# Minibinder edits against a putative Enterobacteriaceae lipoprotein

Target, a putative lipoprotein from Enterobacteriaceae: MQADAAHSALKQSDDLKPVFDQAFTKVVTTPADALQPLIPAAQTFTQQLVMVGDYIAQQGTQVSFVANGIQFPTSQQASEYNKLIAPLPAQHQAFNQAWTTAVTATQ

Starting minibinder, 91 residues: NDDEDIIELIEVASRLAAAFLSSGGSSSPSKSEKKDFKKMGKLLKKLAKKHPKFKPILKAFEKLSKMAGKISLSMIGVAILNQIIFAINGL

Predicted complex (target, then binder):
């Protein structure tokens, strides 16, 4: 009970402190840390999608939908549209990577 | 006529996606969101009959609609708007 019991009590306390700190960090910070990049990436991607959708709606029946694209009556309208579309592939990839990271972290 | 339906689908999906930006995807949809959600489904069904590119989007809408109690209608709007824009641009 004396030296062995005191050592077991100390060891149990020392073992629990690092495990508790590690478990607390994993529970509190890992899900939150994993979700942090998802929120701005989703907002950025969604904002760009809405800007594209609003631009198309603002042109109204001036646009024509063809098999692999959208046609505008002027080159200026097409140029503005292409500027709105251009960041979408990268923003989509960033959102998908943030989503995959978040899903993997919460498994 | 089909162009008008596609424009209206984009308008409705964009309104739902904008609501996501404003509310952060609240699980309690407004009357306006419920109306737009129903219209989005109606337009997708109509367009999918005529245009094969909308069939996968309709399937995605139907799958996400079964989860509407767990995810917001505005988040479904984001997902559908993504699918529409990428489909019409060949992305």
């Amino acid at each position: 009970m004396q030296a062995d019991a005191a050592h077991s009590a100390l060891k149990q306390s020392d073992d629990l402190k690092p495990v508790f700190d590690q478990a607390f960090t994993k529970v509190v910070t890992t899900p939150a840390d994993a979700l942090q990049p998802l929120i701005p990436a989703a907002q950025t991607f969604t904002q760009q999608l809405v800007m594209v959708g609003d631009y198309i709606a603002q042109q109204g029946t001036q646009v024509s939908f063809v098999a692999n694209g959208i046609q505008f009556p002027t080159s200026q309208q097409a140029s503005e549209y292409n500027k709105l579309i251009a960041p979408l592939p990268a923003q989509h990839q960033a959102f998908n990577q943030a989503w995959t990271t978040a899903v993997t972290a919460t498994q | 006529n089909d162009d008008e339906d596609i424009i209206e689908l984009i308008e409705v999906a964009s309104r739902l996606a904008a609501a996501f930006l404003s509310s952060g995807g609240s699980s309690s949809p407004s009357k306006s969101e419920k109306k737009d959600f129903k219209k989005m489904g109606k337009l997708l069904k109509k367009l999918a009959k005529k245009h094969p590119k909308f069939k996968p989007i309709l399937k995605a809408f139907e799958k996400l609609s079964k989860m509407a109690g767990k995810i917001s209608l505005s988040m479904i709007g984001v997902a559908i708007l993504n699918q529409i824009i990428f489909a019409i641009n060949g992305l």

The site was a largely nonpolar helical surface with an adjoining loop. Binder helix 1 ran from the target's Phe65, in that loop, past Gly53 to Thr46. Binder helix 4 lay against the target's Phe45, Leu49 and Val52 and reached its Tyr81 and Leu88.

Nothing here was measured: the structures came from a model, and the binding effects were predicted by evaluating them. Each design was made from the running best and compared with it.

## The surface around the target's Leu49 and Val50

In design 1, p.Ile10Tyr + p.Ala18Ile + p.Leu21Gln + p.Asn82His was predicted to strongly disfavor complex formation. Binder Tyr10 kept its partners, Ile18 pressed on the target's Val50, and His82 additionally reached the target's His92, while Gln21 lost the target's Gln47. The pose shifted, perhaps because the larger side chains crowded the interface, though no single edit could be blamed.

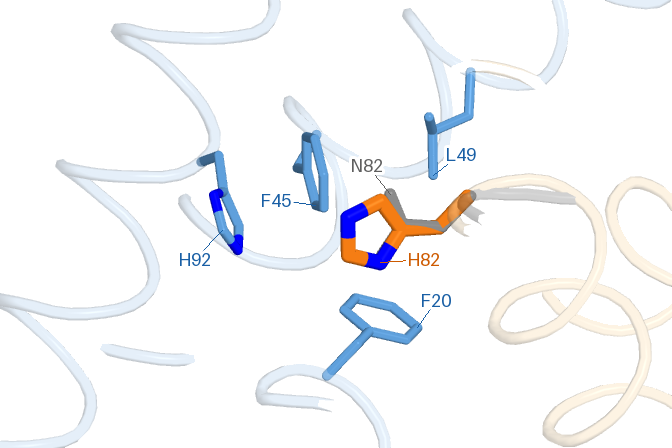
Binder edit p.Asn82His, old side chain gray and new orange, with the target's Phe20, Phe45, Leu49 and His92 in blue. The close-ups each come from a single predicted structure, whose polar contacts are dashed; only those that persist from model to model count as bonds in the text.

Predicted binding after design 2, p.Ala17Val + p.Ile85Met, was greatly reduced. No reliable complex emerged. Binder Ala17 had grazed the target's Thr46 and Val50, and binder Ile85 had rested on the target's Leu49 and Val52. Both replacements were nonpolar, suggesting a problem of shape.

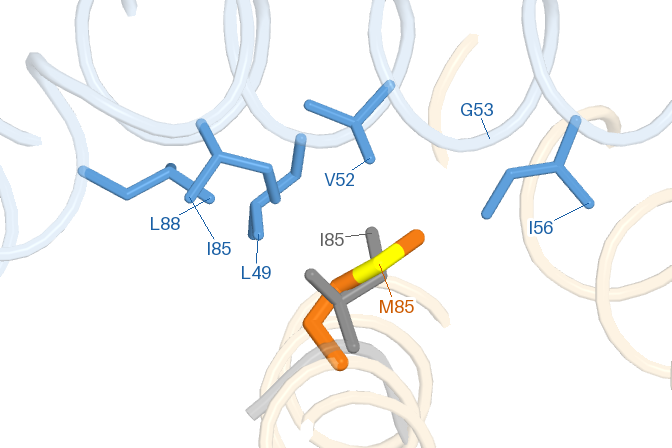
Binder edit p.Ile85Met near the target's Leu49, Val52 and Ile56.

Design 3, p.Ser14Ala + p.Leu21Asn + p.Leu81Pro + p.Leu91Asn, seemed highly unfavorable to binding in the model. The binder found no dependable placement. Its Leu21 had covered the target's Thr46 and Gln47, and its Leu81 the target's Leu49 and Val50. Proline lacks the backbone NH that a helix needs, so distortion of helix 4 was one plausible cause.

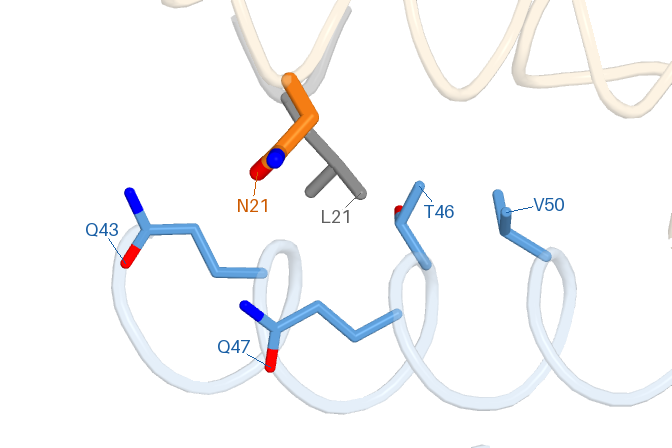
Binder edit p.Leu21Asn beside the target's Gln43, Thr46, Gln47 and Val50.

In design 4, p.Asp3Glu + p.Glu11Gln + p.Ala17Lys + p.Lys53Glu likely disfavored complex formation by a wide predicted margin. The docking became uncertain. Binder Asp3 and Glu11 had touched the target's Phe65 and Ala57, respectively. Glutamate could not replace binder Lys53 as a hydrogen-bond donor to the backbone of the target's Ala67, and binder Lys17 may have been too long and charged for its spot.

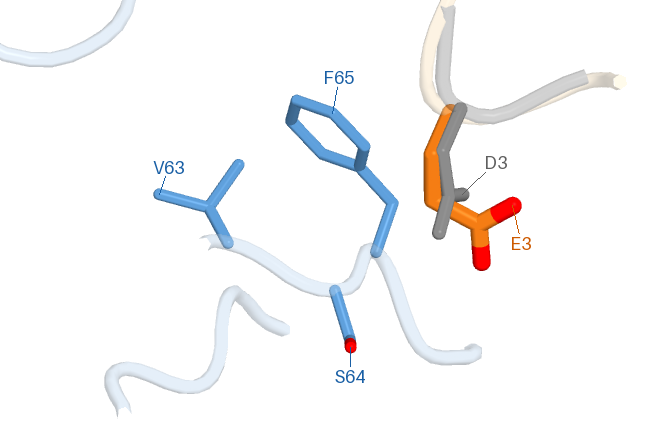
Binder edit p.Asp3Glu beside the target's Val63, Ser64 and Phe65.

Modelled binding after design 5, p.Asn82Ser, was improved. Binder Ser82 met the target's Phe45 and Leu49 just as asparagine had. A smaller side chain may have fitted this nonpolar patch more easily, with less polar surface to bury, consistent with the poor showing of the histidine design. This became the running best.

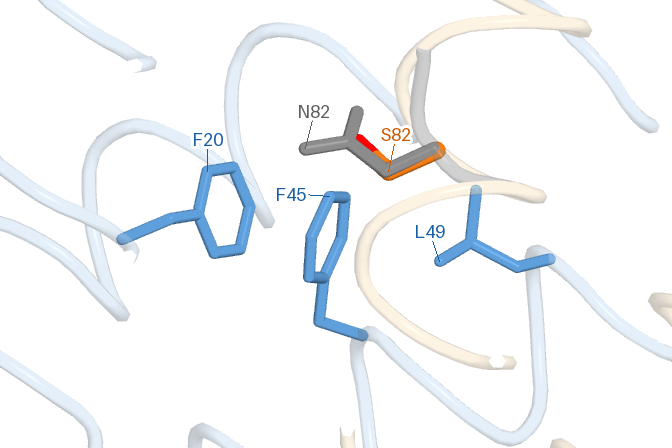
Binder edit p.Asn82Ser with the target's Phe20, Phe45 and Leu49.

## The end of helix 4

Design 6, p.Leu81Phe + p.Asn89His, appeared inconsequential for predicted binding. In a shifted pose, binder His89 kept the hydrogen bond to the target's Tyr81 and reached its Ala6, His7 and Leu10, while binder Ser14 bonded to the target's Asp54. However, binder Phe81 lost the target's Val50, and binder Ile85 and Phe86 gave up nonpolar contacts. Gains and losses may have cancelled, and neither edit was kept.

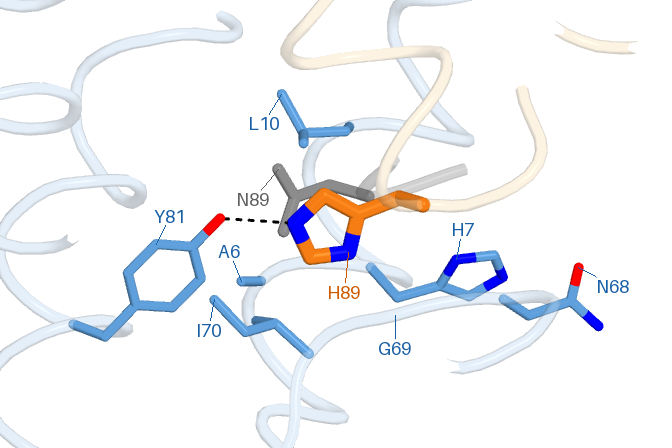
Binder edit p.Asn89His among the target's Ala6, His7, Leu10, Gly69 and Tyr81.

In design 7, p.Ile76Val + p.Ile88Lys was expected to sharply disfavor complex formation. Binder position 76 stayed clear of the target. Binder Lys88 still touched the target's Phe65, but the backbone-to-backbone hydrogen bond with its Gly69 gave way to a side-chain bond to its Val66 backbone, and the pose moved. A charged, flexible residue may have anchored this loop less well than isoleucine.

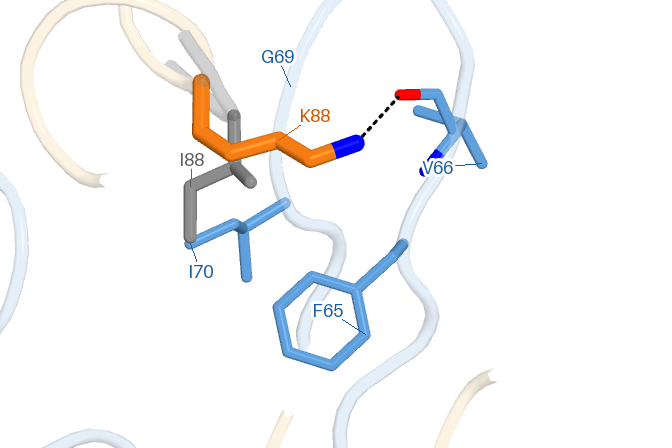
Binder edit p.Ile88Lys against the target's Phe65, Val66, Gly69 and Ile70.

Computed binding after design 8, p.Leu91Phe, was essentially unchanged. Leucine at the binder's last position had touched the target's Leu88, and the ring extended to the target's Ile85 and Pro89 too. Extra packing at a potentially mobile chain end apparently added little, so the edit was left behind.

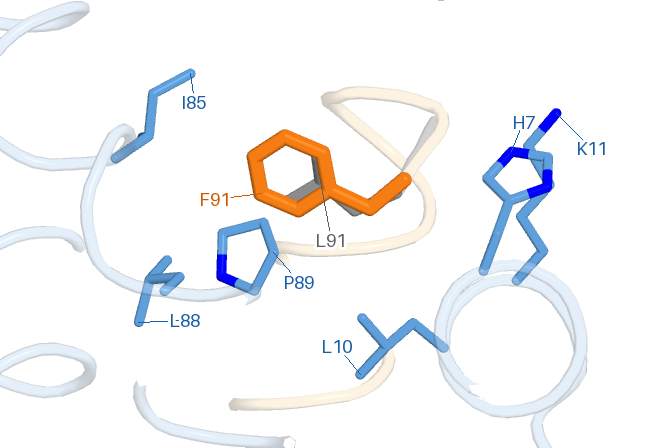
Binder edit p.Leu91Phe near the target's Ile85, Leu88 and Pro89.

## Helix 1 and the neighboring contacts

Design 9, p.Ile7Arg + p.Glu11Asp, seemed to make little difference to predicted binding. Binder Arg7 kept the target's Gly60 and Phe65 and traded its Val63 for Thr61, while the shorter binder Asp11 only brushed the target's Ala57. Arginine's aliphatic stem may have stood in for isoleucine. The running best stayed.

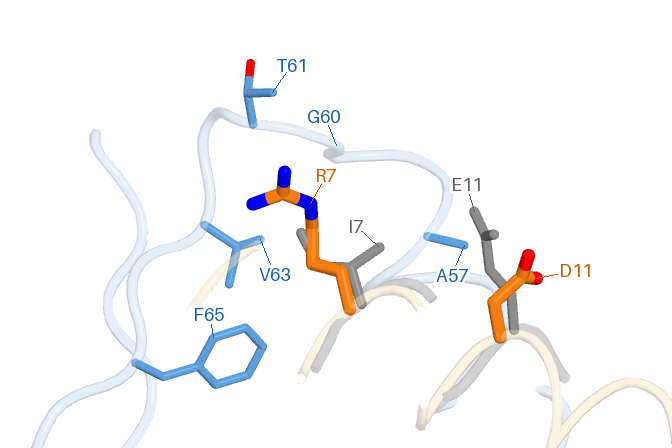
Binder edits p.Ile7Arg + p.Glu11Asp with the target's Ala57, Gly60, Thr61, Val63 and Phe65.

In design 10, p.Glu4Gln likely left complex formation unaffected, according to the model. Both side chains merely skimmed the target's Thr61, so the charge probably mattered little. The edit was not adopted.

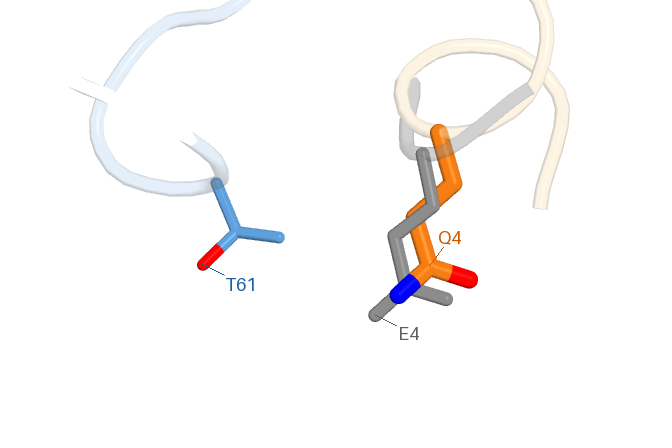
Binder edit p.Glu4Gln beside the target's Thr61.

Predicted binding after design 11, p.Asp3Tyr + p.Leu64Ile + p.Phe86Met + p.Leu91Asp, was much reduced. No trustworthy arrangement remained. Binder Phe86 had spanned the target's Phe45, Leu88 and His92, and binder Leu91 had also touched that leucine. Removing the ring and placing a charge nearby could have undermined this patch, although the other edits may have contributed.

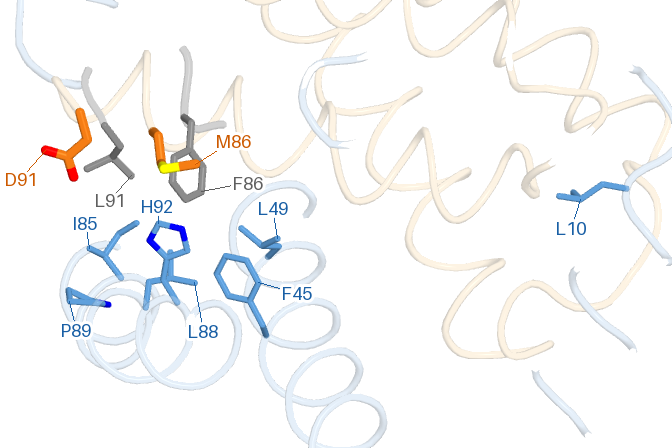
Binder edits p.Phe86Met + p.Leu91Asp near the target's Phe45, Leu88, Pro89 and His92.

Design 12, p.Asp3Val + p.Ala18Phe + p.Lys59Glu + p.Lys63Gln, appeared unfavorable to modelled binding. Binder Val3 added contact with the target's Thr61, binder Phe18 lay on the target's Val50, and binder Gln63 removed a like charge near the target's Lys17. Binder position 59 had no lasting contact. Those apparent gains may have been outweighed as binder Ile10 left the target's Phe65 and binder Asn89 left the target's Ile85.

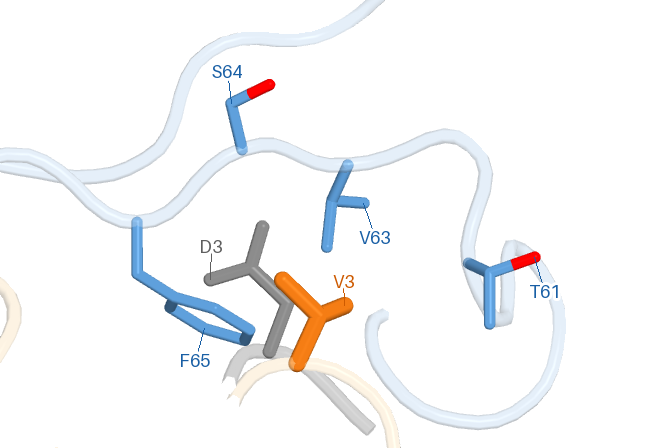
Binder edit p.Asp3Val with the target's Thr61, Val63, Ser64 and Phe65.

In design 13, p.Ile6Thr + p.Ile85Lys was predicted to heavily disfavor complex formation. The model could not settle on a complex. Binder Ile6 had leaned on the target's Phe65, and binder Ile85 on the target's Leu49 and Val52. Burying a charge there would be costly, and the earlier methionine design hinted that isoleucine's shape mattered too, though neither replacement was tried alone.

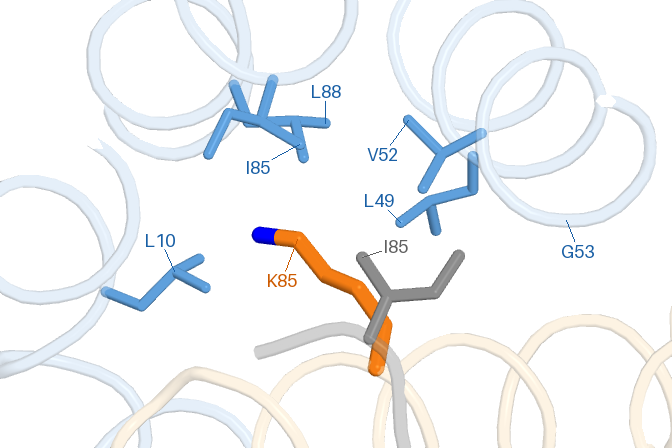
Binder edit p.Ile85Lys near the target's Leu49, Val52 and Leu88.

Expected binding after design 14, p.Ala17Tyr + p.Phe20Leu, fell steeply. The binder had no convincing placement. Its Ala17 and Phe20 had both lightly touched the target's Thr46. Valine, lysine and tyrosine at binder position 17 all accompanied this result, suggesting that the light contact concealed a lack of room, though each came with other edits.

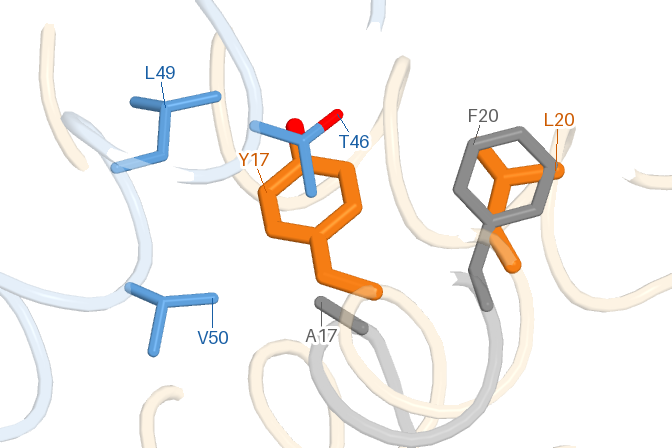
Binder edits p.Ala17Tyr + p.Phe20Leu facing the target's Thr46, Leu49 and Val50.

Design 15, p.Asp3Tyr + p.Glu4Asp, seemed very unfavorable to predicted binding. Binder Tyr3 stayed on the target's Phe65, bonded to its backbone and reached the target's Ser64, while binder Asp4 still just grazed the target's Thr61. The pose shifted, but the contacts did not explain the decline.

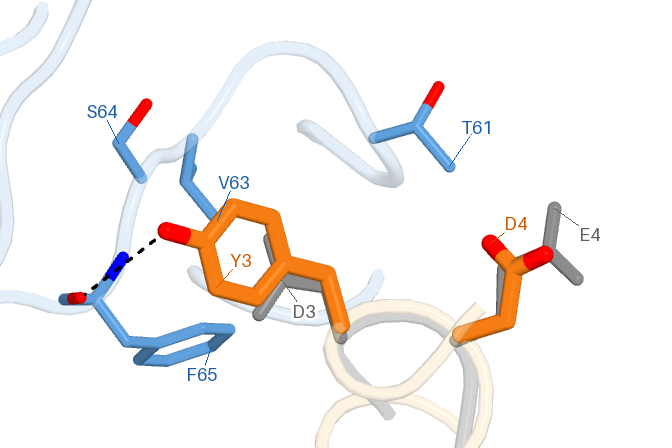
Binder edits p.Asp3Tyr + p.Glu4Asp along the target's Thr61, Val63, Ser64 and Phe65.

## Helix 4 and the flanking loops

In design 16, p.Ala79Leu + p.Asn89Thr likely favored complex formation, as modelled. Binder Ala79 had touched the target's Phe20, and leucine reached the target's Phe95. Binder Thr89 preserved the hydrogen bond to the target's Tyr81 and the contact with its Ile85. The pose shifted, settling binder Phe20 onto the target's Ala42, Gln43 and Thr46. Better nonpolar coverage may have helped, though credit could not be divided. Both edits entered the running best.

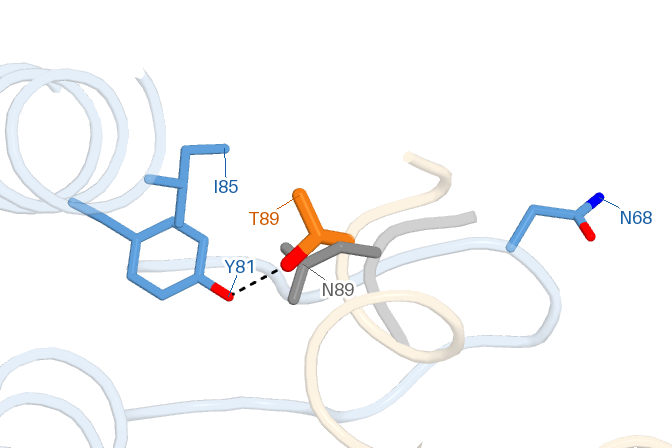
Binder edit p.Asn89Thr with the target's Asn68, Tyr81 and Ile85.

Predicted binding after design 17, p.Gly24Ser + p.Ser27Ala + p.Lys31Asp + p.Leu91Ile, was improved. Binder Gly24 had only brushed the target's Ile39, whereas serine hydrogen-bonded to the target's Gln43. Binder Ile91 exchanged packing on the target's Leu88 for a backbone hydrogen bond to its Lys11. Binder positions 27 and 31 made no consistent contact, and binder Lys70 left the target's Val28. The new bonds may have explained the gain, and all four edits were carried forward.

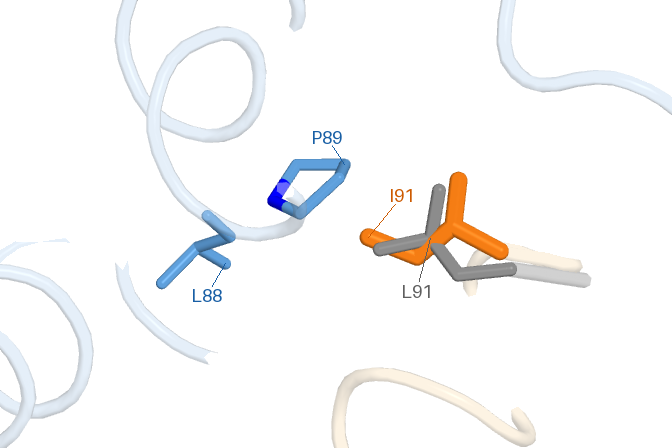
Binder edit p.Leu91Ile with the target's Leu88 and Pro89.

## What this target wants

Design 17 was the overall best, combining the edits of designs 5, 16 and 17. It had a confidently modelled interface and was predicted to bind far better than the start.

Final minibinder: NDDEDIIELIEVASRLAAAFLSSSGSASPSDSEKKDFKKMGKLLKKLAKKHPKFKPILKAFEKLSKMAGKISLSMIGVLILSQIIFAITGI

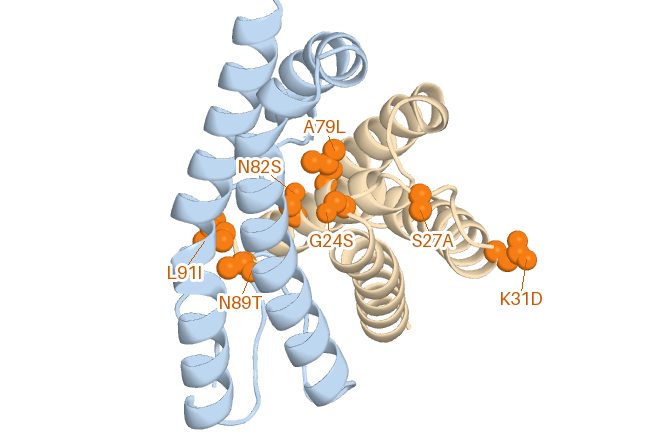
The final complex, target pale blue and binder pale orange, with side chains that differ from the start as orange spheres.

The predictions favored a nonpolar center: binder Leu81 and Ile85 over the target's Leu49, binder Phe86 against its Phe45 and Leu88, and binder Leu79 on its Phe20 and Phe95. Binder Ile6, Ile10 and Ile88 surrounded the target's Phe65, while binder Phe20 and Leu21 covered its Thr46.

They also favored small residues at binder positions 17, 18 and 82, with serine at 82 the only gain traced to one edit. The best design had compact hydroxyl side chains, binder Ser24 and Thr89, bonding to the target's Gln43 and Tyr81. Binder positions 4, 7, 11 and 91 tolerated some variation.

With the caution that these edits came in combinations, the predictions argued against bulk at binder positions 17 and 18, polar residues at 21, lysine at 85 or 88, proline within helix 4, and replacing Asp3, Ile85 or Phe86.